Mutating an antibody Fv against lactoylglutathione lyase

Our target is lactoylglutathione lyase from Bacillota: MITGIHHVSMKCTAEEFPRVHAFYSELLGLPAEHEWNGGVMYRCGNCLIEIFNDQPGIREKGAVRHFAFCCDTVDETVKKLEEAGYECFVAPKEIILDSKPEVRARIAFVKGPVGEEIELFDEH

We start from these heavy (HC) and light (LC) chains, each numbered sequentially: VH: QVQLLQSGAELVRPGASVTLSCKASGYNFTVFLIHWVKQTPVRGLDWIGAFYPFSDKQASNQKVKGRAILTADKSSSTAYMELRSLTSEDSAVYYCTREGYVGQPLVWGTGTTVTVSS VL: DVLMTQTPLSLPVSLGGQASISCRSSQSIPPDSIYTTLEWYLQKPGQSPKLLIYKISNRASGVPDRFSGSGSGTDFTLKISRVETEDLGVYYCFQNNPWKSTFGGGTKLEIK

Structure prediction before any mutation:
């Protein structure tokens, strides 16, 4: 039985890795729970973010559009990321998804150190 | 608070080597690059190289390539630069810095004066 | 290696006047890259360099709006309006790259 998402995995080059590692571990504050020379897994609640640092990977957009963090401080987090030089391409805003049940949230989108699209999501 | 405490002044002869130290505190030493920067009155600031404690990877500029060896001791959070085959042109103040995020300042070490004199 | 050429080397100004400092890179610097960016620093005697401008035109926290950065490609400019005594020192442009950074040669801003 599937019981959850264990991790999301991404790639970067060894040259890119110092800024990727600082982004996830220090700027976002996600503990580096598993480290090896070729990468890191960062703890985020019940899920891990995995970074391999051995090659650029595929950076073209595909069916996987983004991933979203639960975030209770969306506006403050966007400000912190922008001050560190990262792009916010969807400014903080309220949304209503007309689903059953309905979803109400404050959200934003930022671009990560290797172009990954990251949503910040504060569900009401 | 983030601090980089550098070793004391060095007086050395031409042709010798020197090893400078940079003890870091107040942050996760392995996560951020350490840069080394040279400063003289004539040339101002001149970036020398970088070292990444996580992986032990290093790079240096073309002027010092092959003469600069960058290392660290993770257990003491201390970075080192060994500069070999010294000449009078190597007389300078040498800083270590911790790289920050693009929108934040570098954290500068206290500086080490190296004097190369016959 | 990216070469950063900064002019002038010395810039005398009157208090309250305007100053303009030029920086040219040997390679193009993309405006939206977080991997290779263009920055400006001020260093006063006996102090560490202080960040003024990052990503070509963004003022760092606490930097007055009389400092402005501009440019694109290989040509970049720092402008200072209404120069004050606290603005005196040596200005550096800086090509920020995690593995191969380069400082410009510096511009000494001083009173005429």
């Amino acid at each position: 039985m599937i019981t959850g998402i264990h991790h999301v995995s991404m790639k970067c080059t060894a040259e890119e890795f110092p800024r990727v590692h600082a982004f996830y571990s220090e700027l976002l504050g996600l503990p580096a729970e598993h480290e090896w020379n070729g990468g890191v897994m960062y703890r985020c609640g019940n899920c891990l973010i995995e970074i391999f640092n051995d090659q650029p990977g595929i950076r073209e957009k595909g069916a996987v559009r983004h991933f979203a963090f639960c975030c209770d401080t969306v506006d403050e987090t966007v400000k912190k990321l922008e001050e560190a030089g990262y792009e916010c391409f969807v400014a903080p805003k309220e949304i209503i998804l007309d689903s059953k049940p309905e979803v109400r949230a404050r959200i934003a989108f930022v671009k990560g150190p290797v172009g990954e699209e990251i949503e910040l999501f504060d569900e009401h | 608070q983030v601090q980089l405490l550098q070793s004391g002044a060095e007086l050395v002869r031409p042709g010798a080597s020197v090893t400078l130290s940079c003890k870091a505190s107040g942050y996760n030493f392995t996560v951020f690059l350490i840069h080394w920067v040279k400063q003289t009155p004539v040339r101002g600031l001149d970036w020398i190289g970088a070292f990444y404690p996580f992986s032990d990877k290093q790079a240096s500029n073309q002027k010092v390539k092959g003469r600069a060896i960058l290392t660290a001791d993770k257990s003491s959070s201390t970075a080192y630069m060994e500069l070999r085959s010294l000449t009078s042109e190597d007389s300078a103040v040498y800083y270590c810095t911790r790289e920050g995020y693009v929108g934040q300042p570098l954290v500068w070490g206290t500086g080490t004066t190296v004097t190369v004199s016959s | 290696d990216v070469l950063m050429t900064q002019t002038p080397l010395s810039l005398p100004v009157s208090l309250g006047g305007q100053a303009s400092i030029s920086c040219r890179s040997s390679q193009s610097i993309p405006p939206d890259s977080i991997y290779t960016t263009l920055e400006w620093y001020l260093q006063k005697p006996g102090q560490s360099p202080k960040l003024l401008i990052y990503k070509i035109s963004n003022r760092a926290s606490g930097v007055p709006d009389r400092f402005s950065g501009s440019g694109s490609g290989t040509d970049f400019t720092l402008k200072i309006s209404r120069v004050e005594t606290e603005d005196l020192g040596v200005y550096y442009c800086f090509q920020n790259n995690p593995w191969k950074s380069t400082f410009g040669g510096g511009t000494k801003l001083e009173i005429k």

All structures and outcomes here are computed, so experiments might tell a different story.

We first model G to S at HC position 103, and it appears to enhance binding. In this third HC loop, glycine only grazes target E83, A84 and G85. Serine hydrogen-bonds to the backbone of all three and rests against A84, so its small hydroxyl probably helps anchor the loop. This becomes the parent sequence.

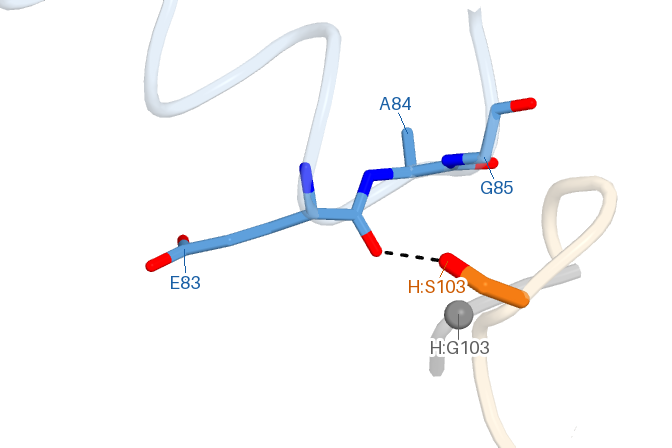
G to S at HC position 103, with the old residue gray, the new one orange, and target E83, A84 and G85 blue. Dashes in these pictures mark polar contacts in a single prediction; the discussion ignores those that don't recur across predictions.

With Y to L at HC position 52 and P to H at LC position 98, the next variant is predicted to perform far worse than the parent sequence. The tyrosine lay against target F17 and P18, and the proline against target R19. No reliable complex emerges, so we cannot inspect new contacts or blame either mutation.

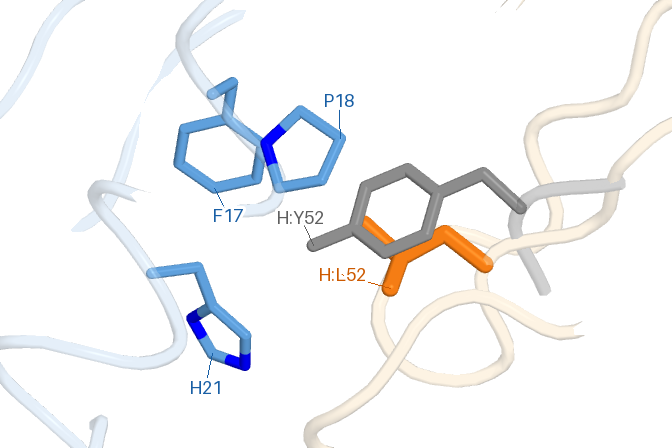
Y to L at HC position 52, beside target F17, P18 and H21.

Now take S to G at HC position 103, P to G at LC position 98 and S to A at LC position 101. Predicted affinity falls sharply. The HC hydroxyl and the proline against target R19 both go, while LC S101 had no stable contact. Two new glycines might loosen the loops, but the antibody's placement is too uncertain to tell.

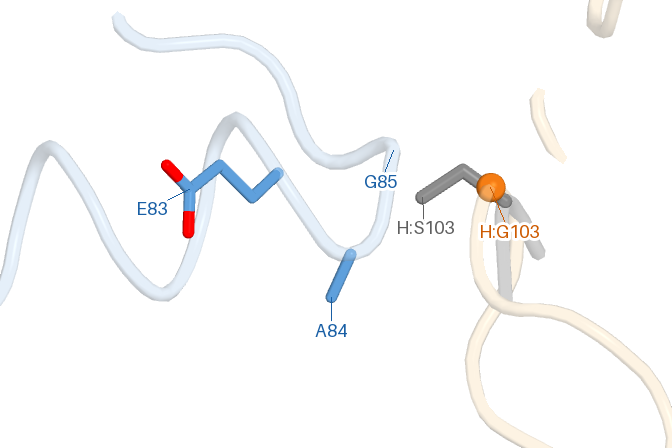
S to G at HC position 103, overlaid on the earlier pose, with target E83, A84 and G85.

Three HC mutations follow: K to I at position 57, Y to F at position 101 and S to G at position 103. Versus the parent sequence, this variant is probably the stronger binder in the model. HC F101 gives up a hydrogen bond to the target L27 backbone, but keeps contact with target A22, L27 and A84 and adds E26. That largely nonpolar patch may suit a plain ring. HC position 57 loses only glancing contacts, while position 103 loses its hydrogen bonds. We cannot apportion credit, and all three mutations carry forward.

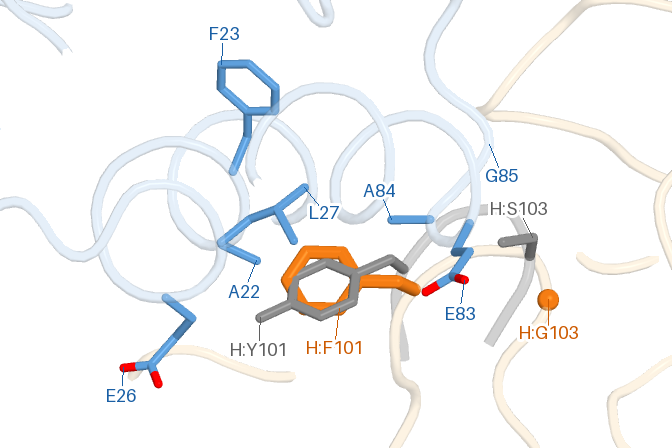
Y to F at HC position 101 and S to G at 103, with target A22, E26, L27 and A84.

Upon changing E to Y at HC position 99 and V to L at HC position 102, we expect the complex to form less readily. A salt bridge to target R19 becomes a neutral hydrogen bond, and HC position 102 shifts from target G85 to R19. Lost charge pairing is a plausible cost, as is reduced packing by LC I34 and Y35.

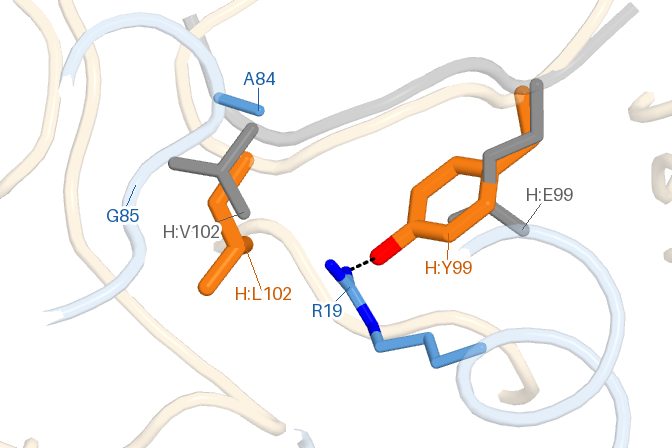
E to Y at HC position 99 and V to L at 102, with target R19, A84 and G85.

For F to H at HC position 32 with F to L at HC position 101, modeled binding is impaired. Histidine hydrogen-bonds to target E26 but leaves A22, while leucine keeps target A22 and L27 but misses E26 and A84. Together they seem to cover this patch less well than two phenyl rings.

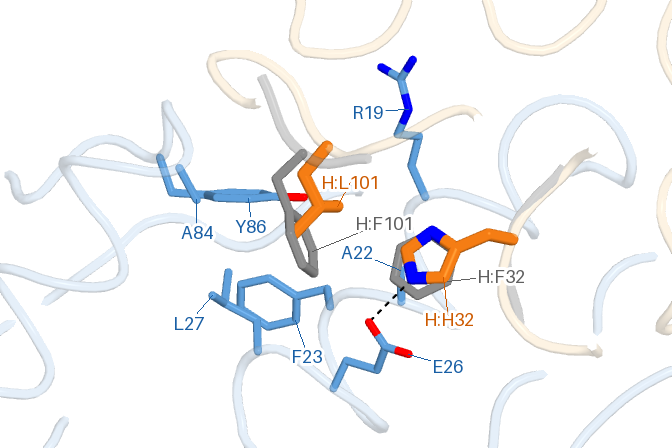
F to H at HC position 32 and F to L at 101, with target A22, E26, L27 and A84.

Next we model Y to F at HC position 52 alone, and it appears to impair binding. The ring still meets target F17 and P18 and adds H21, but HC V31 loses target H21 and LC I34 loses packing against target R19. The hydroxyl seems useful, though it has no evident target partner to explain why.

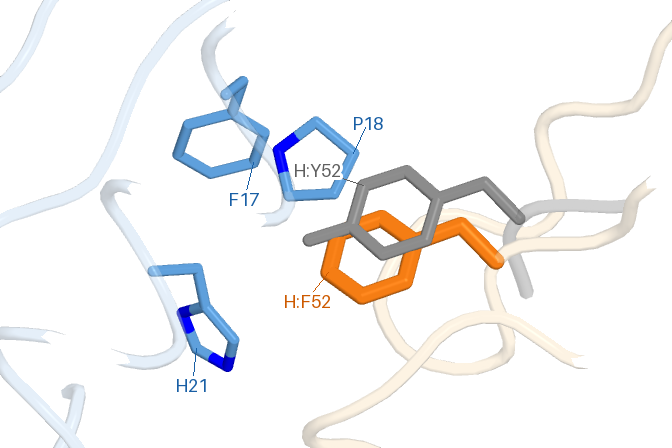
Y to F at HC position 52, with target F17, P18 and H21.

On the LC, I to P at position 34 with P to W at position 98 is predicted to perform worse than the parent sequence. LC I34 touched target R19, Y86 and P113, and its backbone hydrogen-bonded to R19. Proline only brushes this surface, perhaps because it reshapes the first LC loop. The tryptophan keeps contact with target R19 without finding new partners.

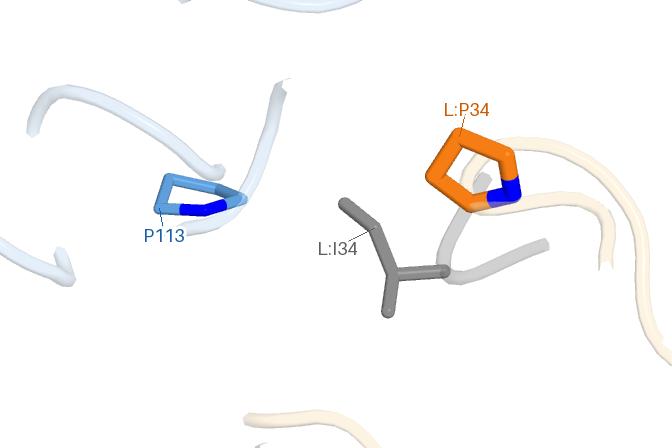
I to P at LC position 34 near target P113, with the old binder overlaid on the new pose.

For F to N at HC position 32, computed affinity falls steeply. Asparagine hydrogen-bonds to target E26, but the ring's packing against target A22 and E26 disappears. Because this mutation stands alone, it suggests that a polar bond poorly replaces nonpolar coverage in this first HC loop.

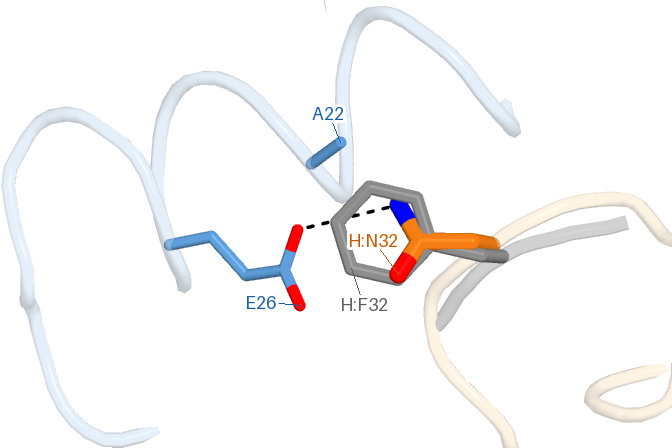
F to N at HC position 32, with target A22 and E26.

Now we pair P to L at HC position 105 with Y to L at LC position 35. The model makes this the likely stronger binder. HC position 105 has no lasting target contact before or after. LC L35 trades the tyrosine's contacts with target E16, R19 and P113 for packing against E15 and a backbone hydrogen bond to R19. Elsewhere, HC V102 gains target Y86, LC I34 gains target E16, and LC Y54 gains target G85. Either mutation might help the loops settle, and both enter the parent sequence.

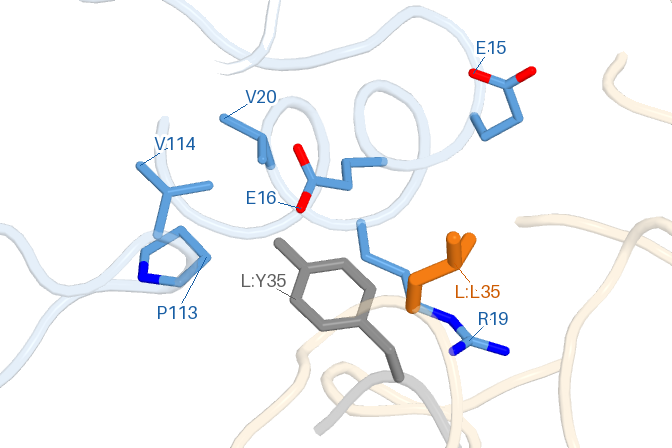
Y to L at LC position 35, with target E15, E16, R19 and P113.

Upon three HC mutations, Y to F at position 52, F to Y at position 54 and E to D at position 99, the complex is predicted to form about as readily. Both rings stay against target F17, with the first gaining target H21 and the second losing V40. Aspartate preserves the salt bridge to target R19. Similar chemistry may explain the tie, though effects could cancel. We keep the parent sequence.

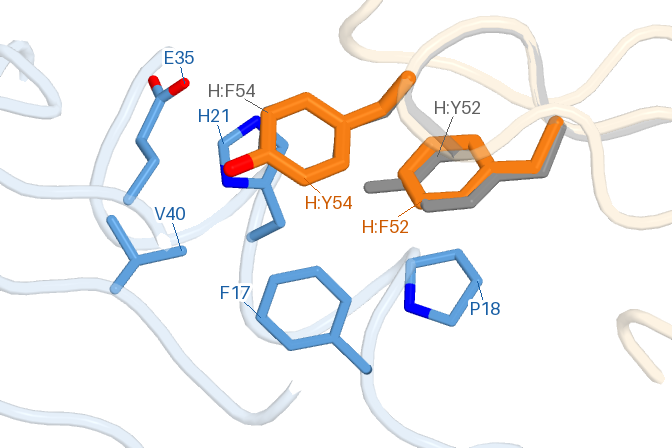
Y to F at HC position 52 and F to Y at 54, with target F17, P18, H21, E35 and V40.

With Y to F at HC position 52, Q to G at HC position 104 and P to G at LC position 98, predicted binding is impaired. The phenylalanine again adds target H21, HC position 104 loses a faint touch on target A84, and LC G98 hardly reaches target R19. Lost proline packing and looser loops may both contribute.

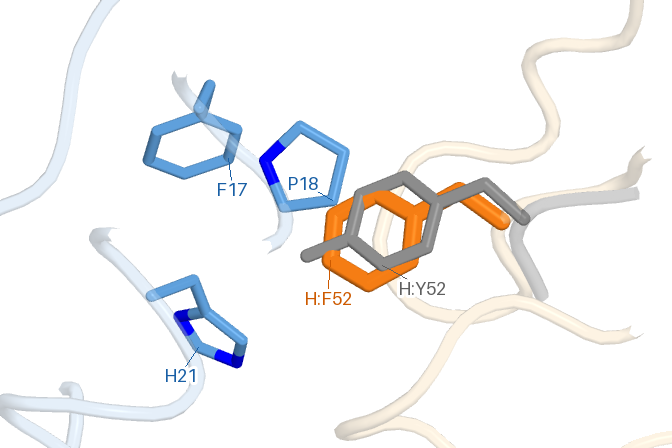
Y to F at HC position 52, near target F17, P18 and H21.

Here we model F to V at HC position 101 with Q to V at HC position 104, and the pair appears to weaken binding. HC V101 touches target A22, F23 and L27, but loses E26, A84 and the parent sequence's backbone hydrogen bond to target Y86. HC V104 finds no steady partner. Valine is probably too short to span the ring's patch.

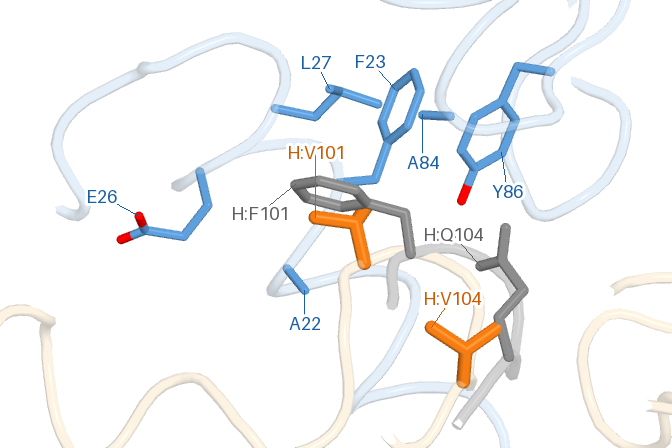
F to V at HC position 101 and Q to V at 104, with target A22, F23, L27, A84 and Y86.

Combining F to Y at HC position 101, V to M at HC position 102 and P to E at LC position 98 gives predicted performance on par with the parent sequence. Both HC residues preserve their packing. LC E98 forms a salt bridge to target R19 while HC E99 loses its own, so one charge pair seems to replace another. The parent sequence stays.

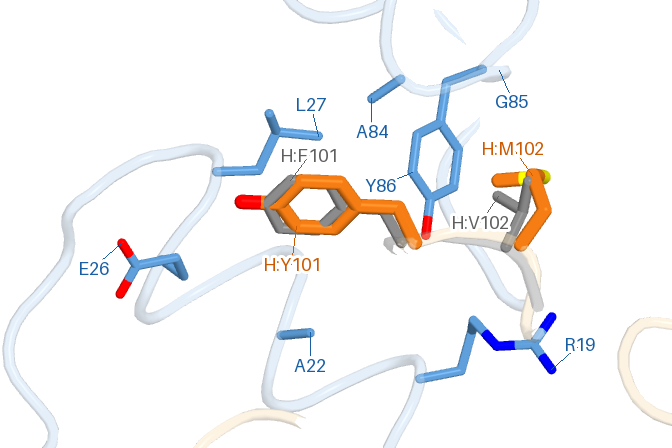
F to Y at HC position 101 and V to M at 102, with target R19, A22, L27, G85 and Y86.

Our best design therefore carries K to I at HC position 57, Y to F at HC position 101, P to L at HC position 105 and Y to L at LC position 35. It is predicted to bind far better than the start, with a confidently modeled interface: VH: QVQLLQSGAELVRPGASVTLSCKASGYNFTVFLIHWVKQTPVRGLDWIGAFYPFSDIQASNQKVKGRAILTADKSSSTAYMELRSLTSEDSAVYYCTREGFVGQLLVWGTGTTVTVSS VL: DVLMTQTPLSLPVSLGGQASISCRSSQSIPPDSILTTLEWYLQKPGQSPKLLIYKISNRASGVPDRFSGSGSGTDFTLKISRVETEDLGVYYCFQNNPWKSTFGGGTKLEIK

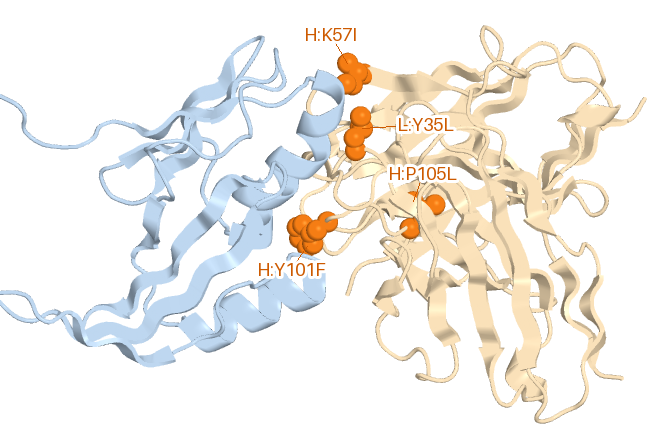
The whole final complex, with the target pale blue, the binder pale orange and the changed side chains as orange spheres.

So what does this target want? The predictions favor aromatic rings at HC positions 32 and 101, together covering target A22, E26, L27 and A84, and at HC positions 52 and 54 around target F17, preferably with tyrosine at 52. They favor an acid at HC position 99 facing target R19, supported by LC I34, N96 and P98, with LC W99 retained against target E15 and P18. Leucines at LC position 35 and HC position 105 are favored as a pair.

They argue against shrinking those rings, especially trading HC F32 for a small polar residue. Less certainly, since these mutations come in combinations, they discourage leaving target R19 without an acidic partner, or putting proline at LC position 34 or glycine at LC position 98.